# Designing a nanobody for a YlxR domain-containing protein

The target is a YlxR domain-containing protein from Arcanobacterium.

Target sequence: MNMAGFRDRIMVRTCIGCRDKACRNELLRVVACNDGTVYPDPQASMQGRGAWIHPCSKCVAQAVKTSQFARAFKRPIANTGAVVAYVSDFVRSAQLCANNPMKAGREPMGTR

Starting nanobody, numbered sequentially: EVQLVESGGGLVQAGGSLRLSCVASGIITDSNIMAWYRQPPGNERDWVATIHGRLIAYADSVKGRFTVSRDNAKNTLYLQMNSLEPEDTATYYCWDRNRDIWGQGTLVTVSS

Every structure and binding outcome here comes from prediction, not measurement.

## CDR2 and the neighboring CDR1

Problem: Binder H52 touches target P42 and hydrogen-bonds to Y86, while binder L55 nestles among target E26, L27, L28, P55, Y86 and F90. What do H52Y and L55M do?

Solution: Predicted binding is greatly reduced, with no reliable placement of the nanobody. Tyrosine may not reproduce histidine's fit, though either replacement could be responsible.

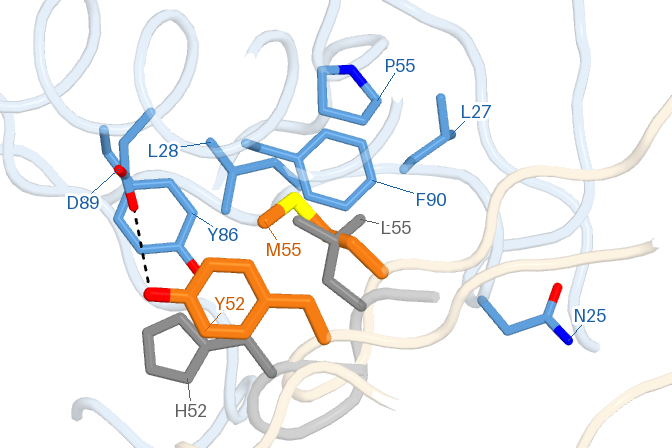
L55M and H52Y near target L28, Y86 and F90, with old side chains gray, new ones orange and target residues blue. Throughout, dashed lines are the polar contacts of just the one model drawn; the discussion ignores those that don't recur across predictions.

Problem: Binder R54 shares a backbone hydrogen bond with target P42 and lies near the similarly positive target R24. What if R54Q accompanies H52Y?

Solution: The calculation strongly disfavors this mutant and cannot position it confidently. Suspicion falls on H52Y, common to both mutants.

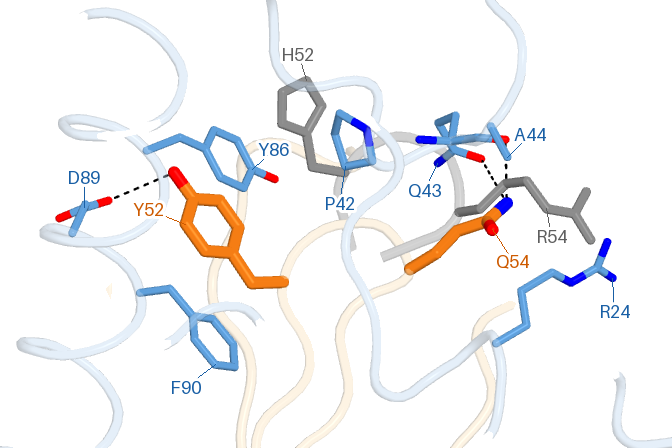
R54Q and H52Y near target R24, P42 and Y86.

Problem: Binder S31 only grazes target Q43. How does S31R fare with R54Y, beside target R24?

Solution: Predicted binding is improved, and both replacements carry forward. In a shifted pose, Y54 keeps the backbone bond, contacts target R24, N25, L27, P42, Q43, A44 and W52, and hydrogen-bonds to the target backbone at L27 and R29. R31 still makes little contact, so exchanging charge repulsion for a well-fitted ring probably explains the gain.

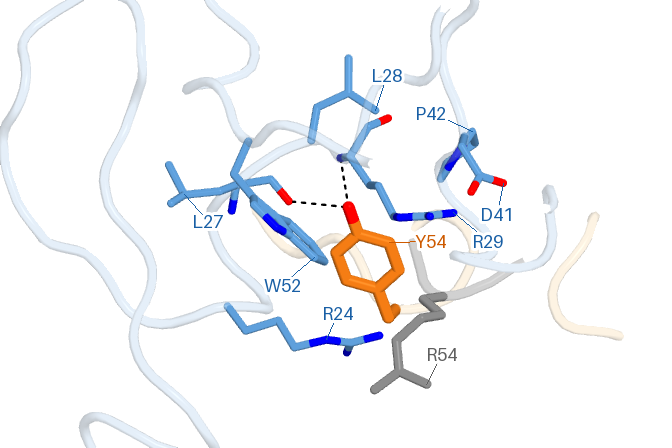
R54Y near target R24, L27, R29 and W52.

Problem: Binder I33 has no consistent contact, whereas Y54 has that broad network. What follows from I33M with Y54K?

Solution: The pair is predicted to strengthen binding and becomes the best design so far. M33 reaches target Y86 and F90, binder L55 leaves Y86, and K54 keeps only the backbone bond. Flexible methionine against aromatic rings may outweigh the lost tyrosine contacts, but neither replacement is tested alone.

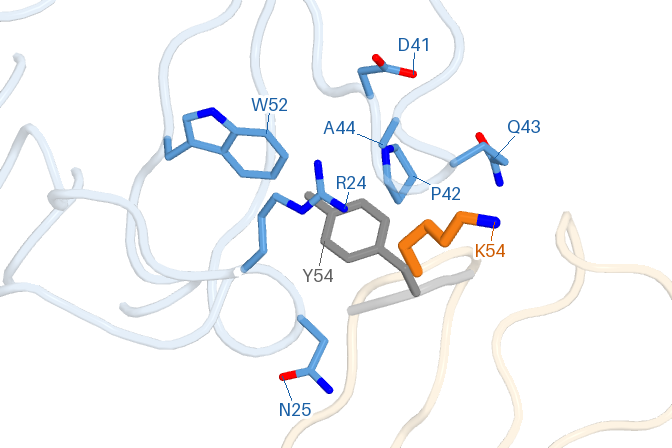
Y54K near target R24, P42 and W52.

## The target helix around F90

Problem: Binder R31 skims target Q43, while R97 in CDR3 forms a salt bridge with target D89 and a hydrogen bond with S93. What about R31Y with R97G?

Solution: They are predicted to weaken binding sharply. The pose shifts and Y31 rests against target Q43, but G97 has no lasting contact. Losing the charge pair is the likely cost.

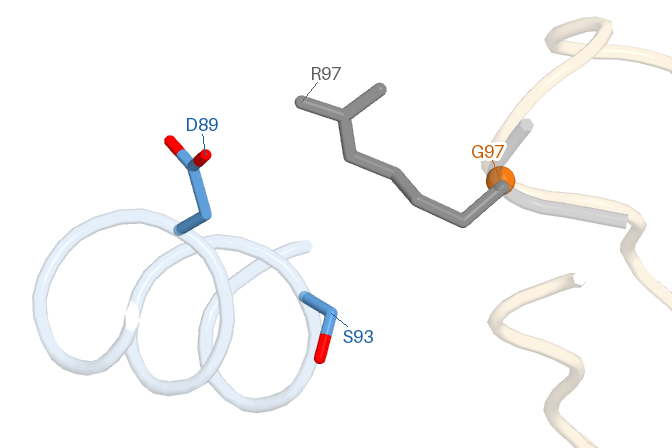
R97G near target D89 and S93.

Problem: Binder H52 bonds to target Y86, and binder L55 lies against target L28 and F90. How do H52M and L55I compare?

Solution: Predicted binding falls steeply, and no dependable complex emerges. Methionine lacks histidine's hydrogen-bonding ring, a plausible cause.

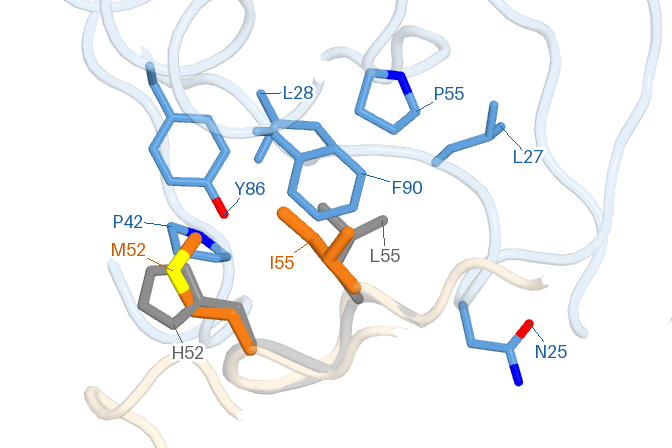
L55I and H52M overlaid on the earlier pose, near target L28, Y86 and F90.

Problem: Binder T50 touches target F90, while H52 and K54 both meet target P42. What comes of T50S, H52I and K54R?

Solution: The calculation heavily disfavors them, leaving the placement uncertain. Isoleucine cannot supply the side-chain bond to target Y86, and arginine may revive repulsion with target R24.

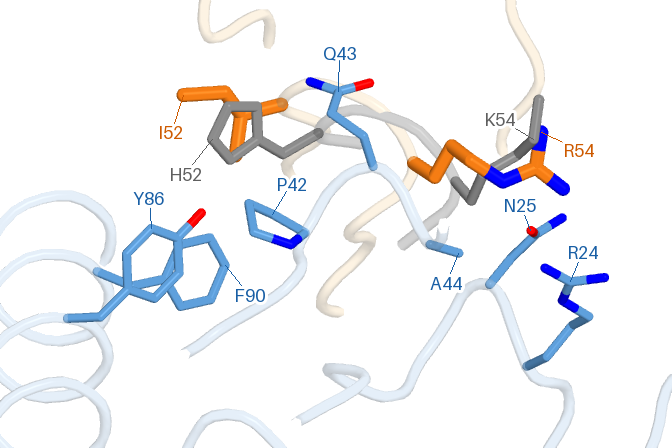
K54R and H52I near target R24, P42 and Y86.

Problem: Binder T50 and R97 meet the helix at target F90 and D89, respectively. What is the effect of T50G with R97P?

Solution: Predicted binding is much reduced, without a trustworthy pose. Removing threonine's side chain and arginine's charge probably loosens the hold on this helix.

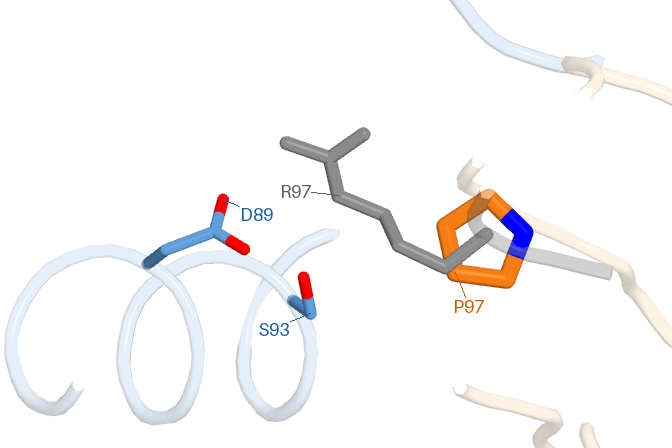
R97P overlaid on the earlier pose, near target D89 and S93.

## The CDR2 turn and the target loop around P42

Problem: Binder G53 brushes target P42 and Q43, L55 contacts target L28, and R97 pairs with target D89. How do G53A, L55Y and R97K perform?

Solution: They are predicted to diminish binding greatly, and the arrangement is unresolved. Lysine retains the charge, so its shorter reach or crowding in CDR2 may be responsible.

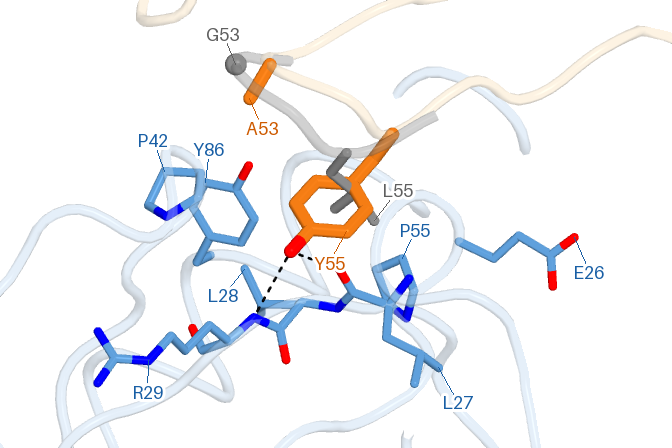
L55Y and G53A near target L28, P42 and Y86.

Problem: Binder T50 and L55 share target F90, with G53 beside target P42. What happens with T50Y, G53R and L55M?

Solution: This mutant is strongly disfavored by the calculation and docks differently. Y50 meets target Y39, P40 and M46, R53 touches target A85 and pairs with D89, and M55 meets target A82. The added bulk may not fit the original site.

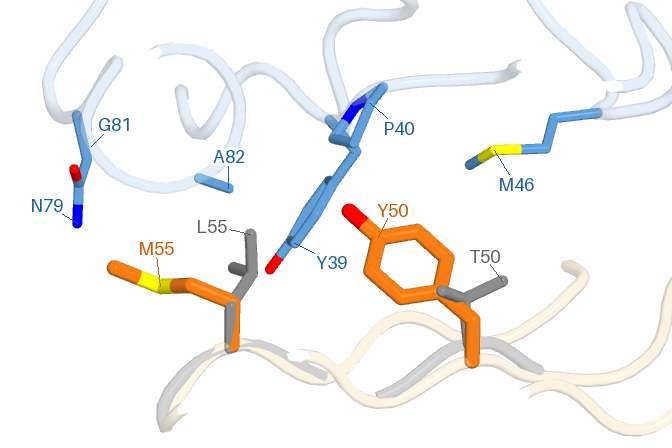
L55M and T50Y near target Y39, M46 and A82, with the old binder overlaid on the new pose.

Problem: Binder I56 bonds backbone to backbone with target N25, and H52 and G53 border target P42. What do H52S, G53S and I56Y yield?

Solution: Predicted binding drops sharply, with no convincing placement. Serine may be too short to replace histidine between target P42 and Y86.

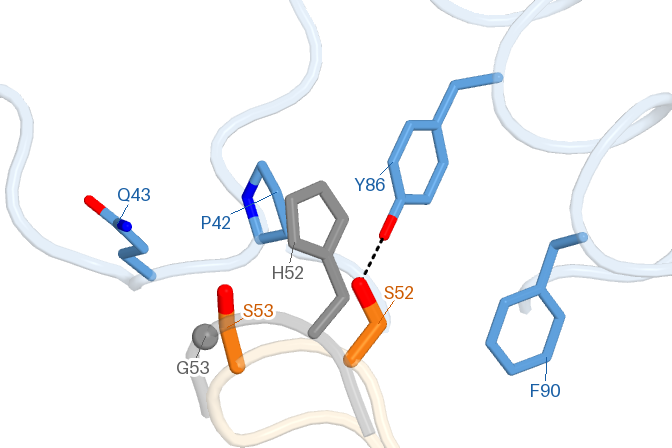
H52S and G53S near target P42, Q43 and Y86.

Problem: Binder R31 and G53 both touch target Q43 lightly. What about R31N with G53R?

Solution: The pair is predicted to weaken binding greatly. R53 lies against target P42 and Q43, and the shifted binder gains contacts with target Y86 and F90. However, N31 disengages and binder D30 loses its backbone bond to target Q43, suggesting that bulk at position 53 displaces CDR1.

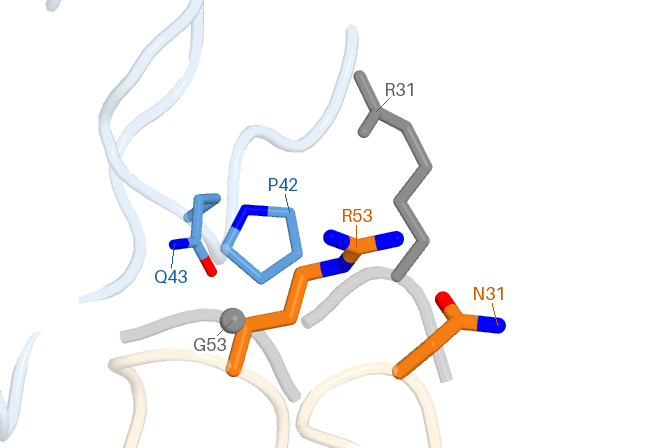
G53R and R31N near target P42 and Q43.

Problem: Binder H52, L55 and I56 engage target Y86, L28 and N25, respectively. How do H52F, L55D and I56N fare?

Solution: Predicted binding is far lower, and no credible pose appears. Burying aspartate among nonpolar residues is probably costly, and phenylalanine cannot make histidine's hydrogen bond.

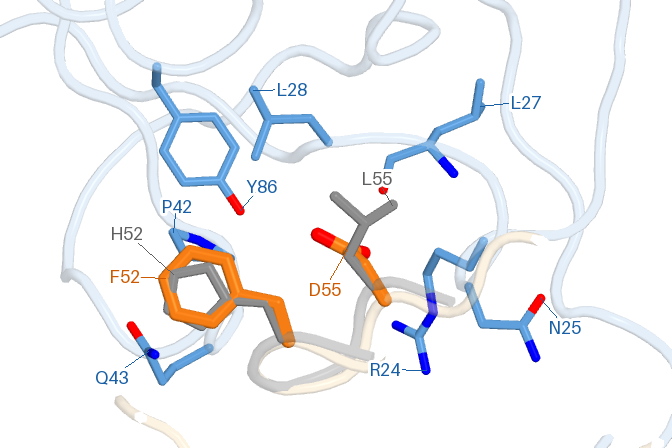
L55D and H52F overlaid on the earlier pose, near target L28, P42 and Y86.

## Contacts spanning the loop and helix

Problem: Binder D30 bonds through its backbone to target Q43, and M33 leans on target Y86 and F90. What follows from D30Q and M33T?

Solution: The calculation strongly disfavors them and leaves the docking in doubt. Threonine may fall short of the aromatic rings, although D30Q could also contribute.

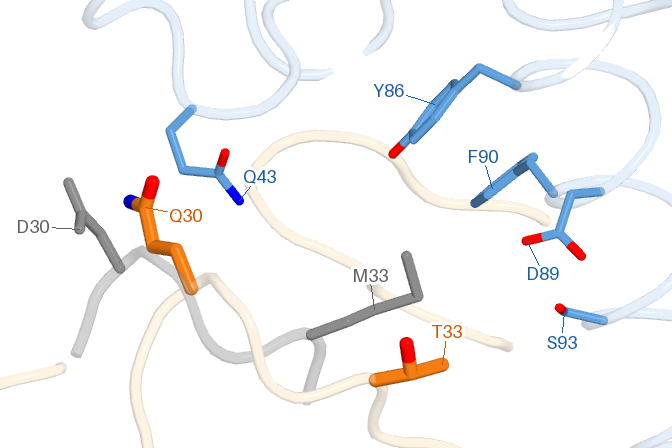
M33T and D30Q near target Q43, Y86 and F90.

Problem: Binder T50 and L55 contact target F90, while K54 offers only its backbone bond to target P42. What do T50L, K54Y and L55I do?

Solution: They are predicted to boost binding, and all carry forward. The pose shifts: L50 covers target F90, S93 and A94, Y54 regains its network, I55 contacts target L28, P42 and F90, and binder W47 reaches target L96. Fuller nonpolar contact and the restored tyrosine bonds probably help, though their shares are unknown.

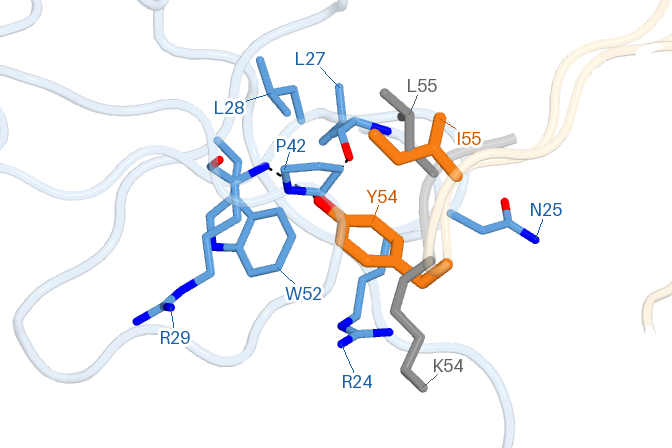
K54Y and L55I near target R24, L28, P42 and W52.

Problem: Binder R31 and G53 still only skim the target loop at Q43. What happens with R31G and G53V?

Solution: Predicted binding is greatly reduced, with no settled pose. Such light contacts hardly explain it, but branched valine may strain a turn suited to glycine.

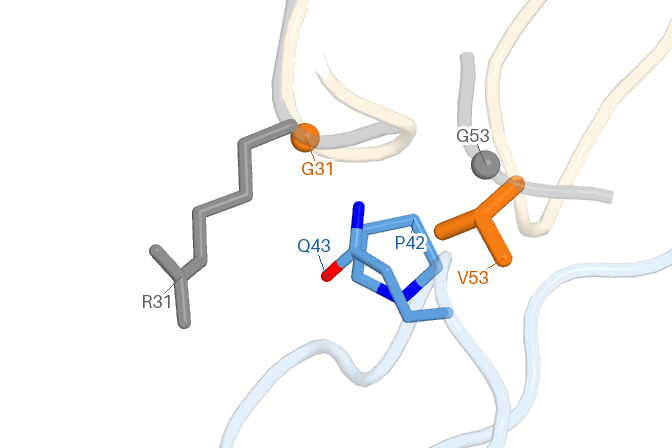
G53V and R31G overlaid on the earlier pose, near target P42 and Q43.

Problem: Binder R31 grazes target Q43, and R97 retains its salt bridge to target D89. How does R31S with R97G compare?

Solution: It is predicted to diminish binding severely, and its placement is unreliable. Because the starting design docks with S31, the missing salt bridge is the likelier cause.

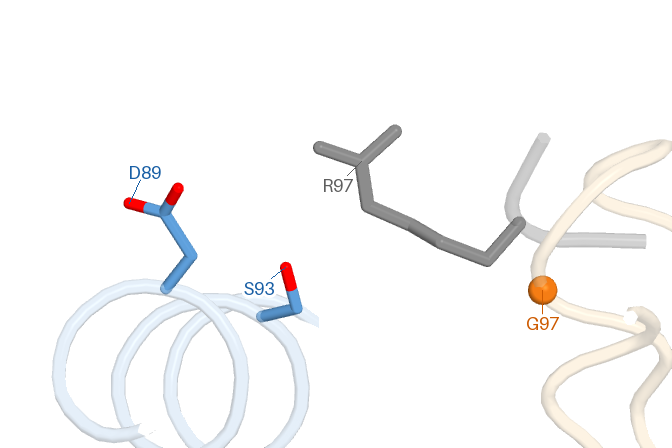
R97G near target D89 and S93.

Problem: Binder I56 bonds to the backbone of target N25, and binder D100 just reaches target R106. What comes of I56M with D100T?

Solution: Predicted binding is essentially unchanged, so the best design so far stays. M56 keeps the bond, T100 has no persistent contact, and binder W47 loses target L96. A backbone bond can survive a new side chain, which may explain the tolerance.

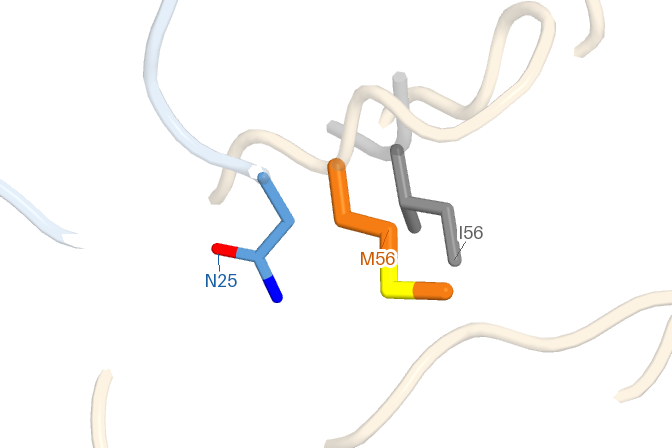
I56M near target N25.

## The whole interface

The overall best design carries S31R, I33M, T50L, R54Y and L55I, and its predicted binding is greatly improved over the start.

Final sequence: EVQLVESGGGLVQAGGSLRLSCVASGIITDRNMMAWYRQPPGNERDWVALIHGYIIAYADSVKGRFTVSRDNAKNTLYLQMNSLEPEDTATYYCWDRNRDIWGQGTLVTVSS

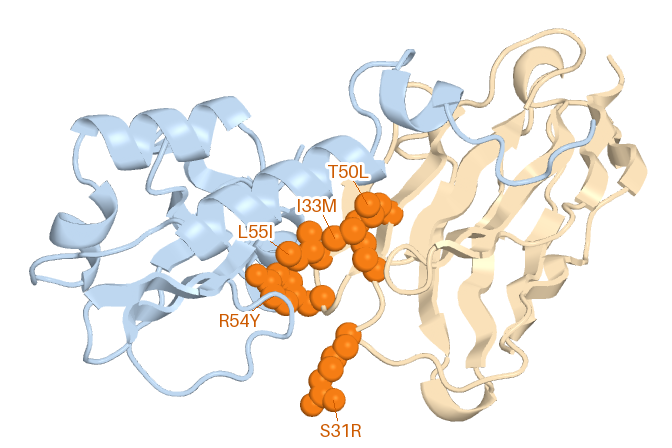
The final complex, with the target pale blue, the binder pale orange and side chains that differ from the start as orange spheres.

The predictions favor a binder that surrounds target F90 with nonpolar side chains: M33, L50, I55 and A57. Framework W47 extends that cover to target A94, Q95 and L96. They also favor keeping binder H52 for its hydrogen bond to target Y86, a compact G53 in the turn, and R97 opposite target D89. At binder position 54, tyrosine fills the space beside target R24 and W52, although lysine also appears in a favored mutant. Binder D30, Y54 and I56 add backbone hydrogen bonds.

The calculation disfavors mutants that replace binder H52, G53 or R97, shrink position 50, put tyrosine at 50 or 55, or place a negative charge at 55. Since every mutant combines replacements, each of these preferences remains an inference.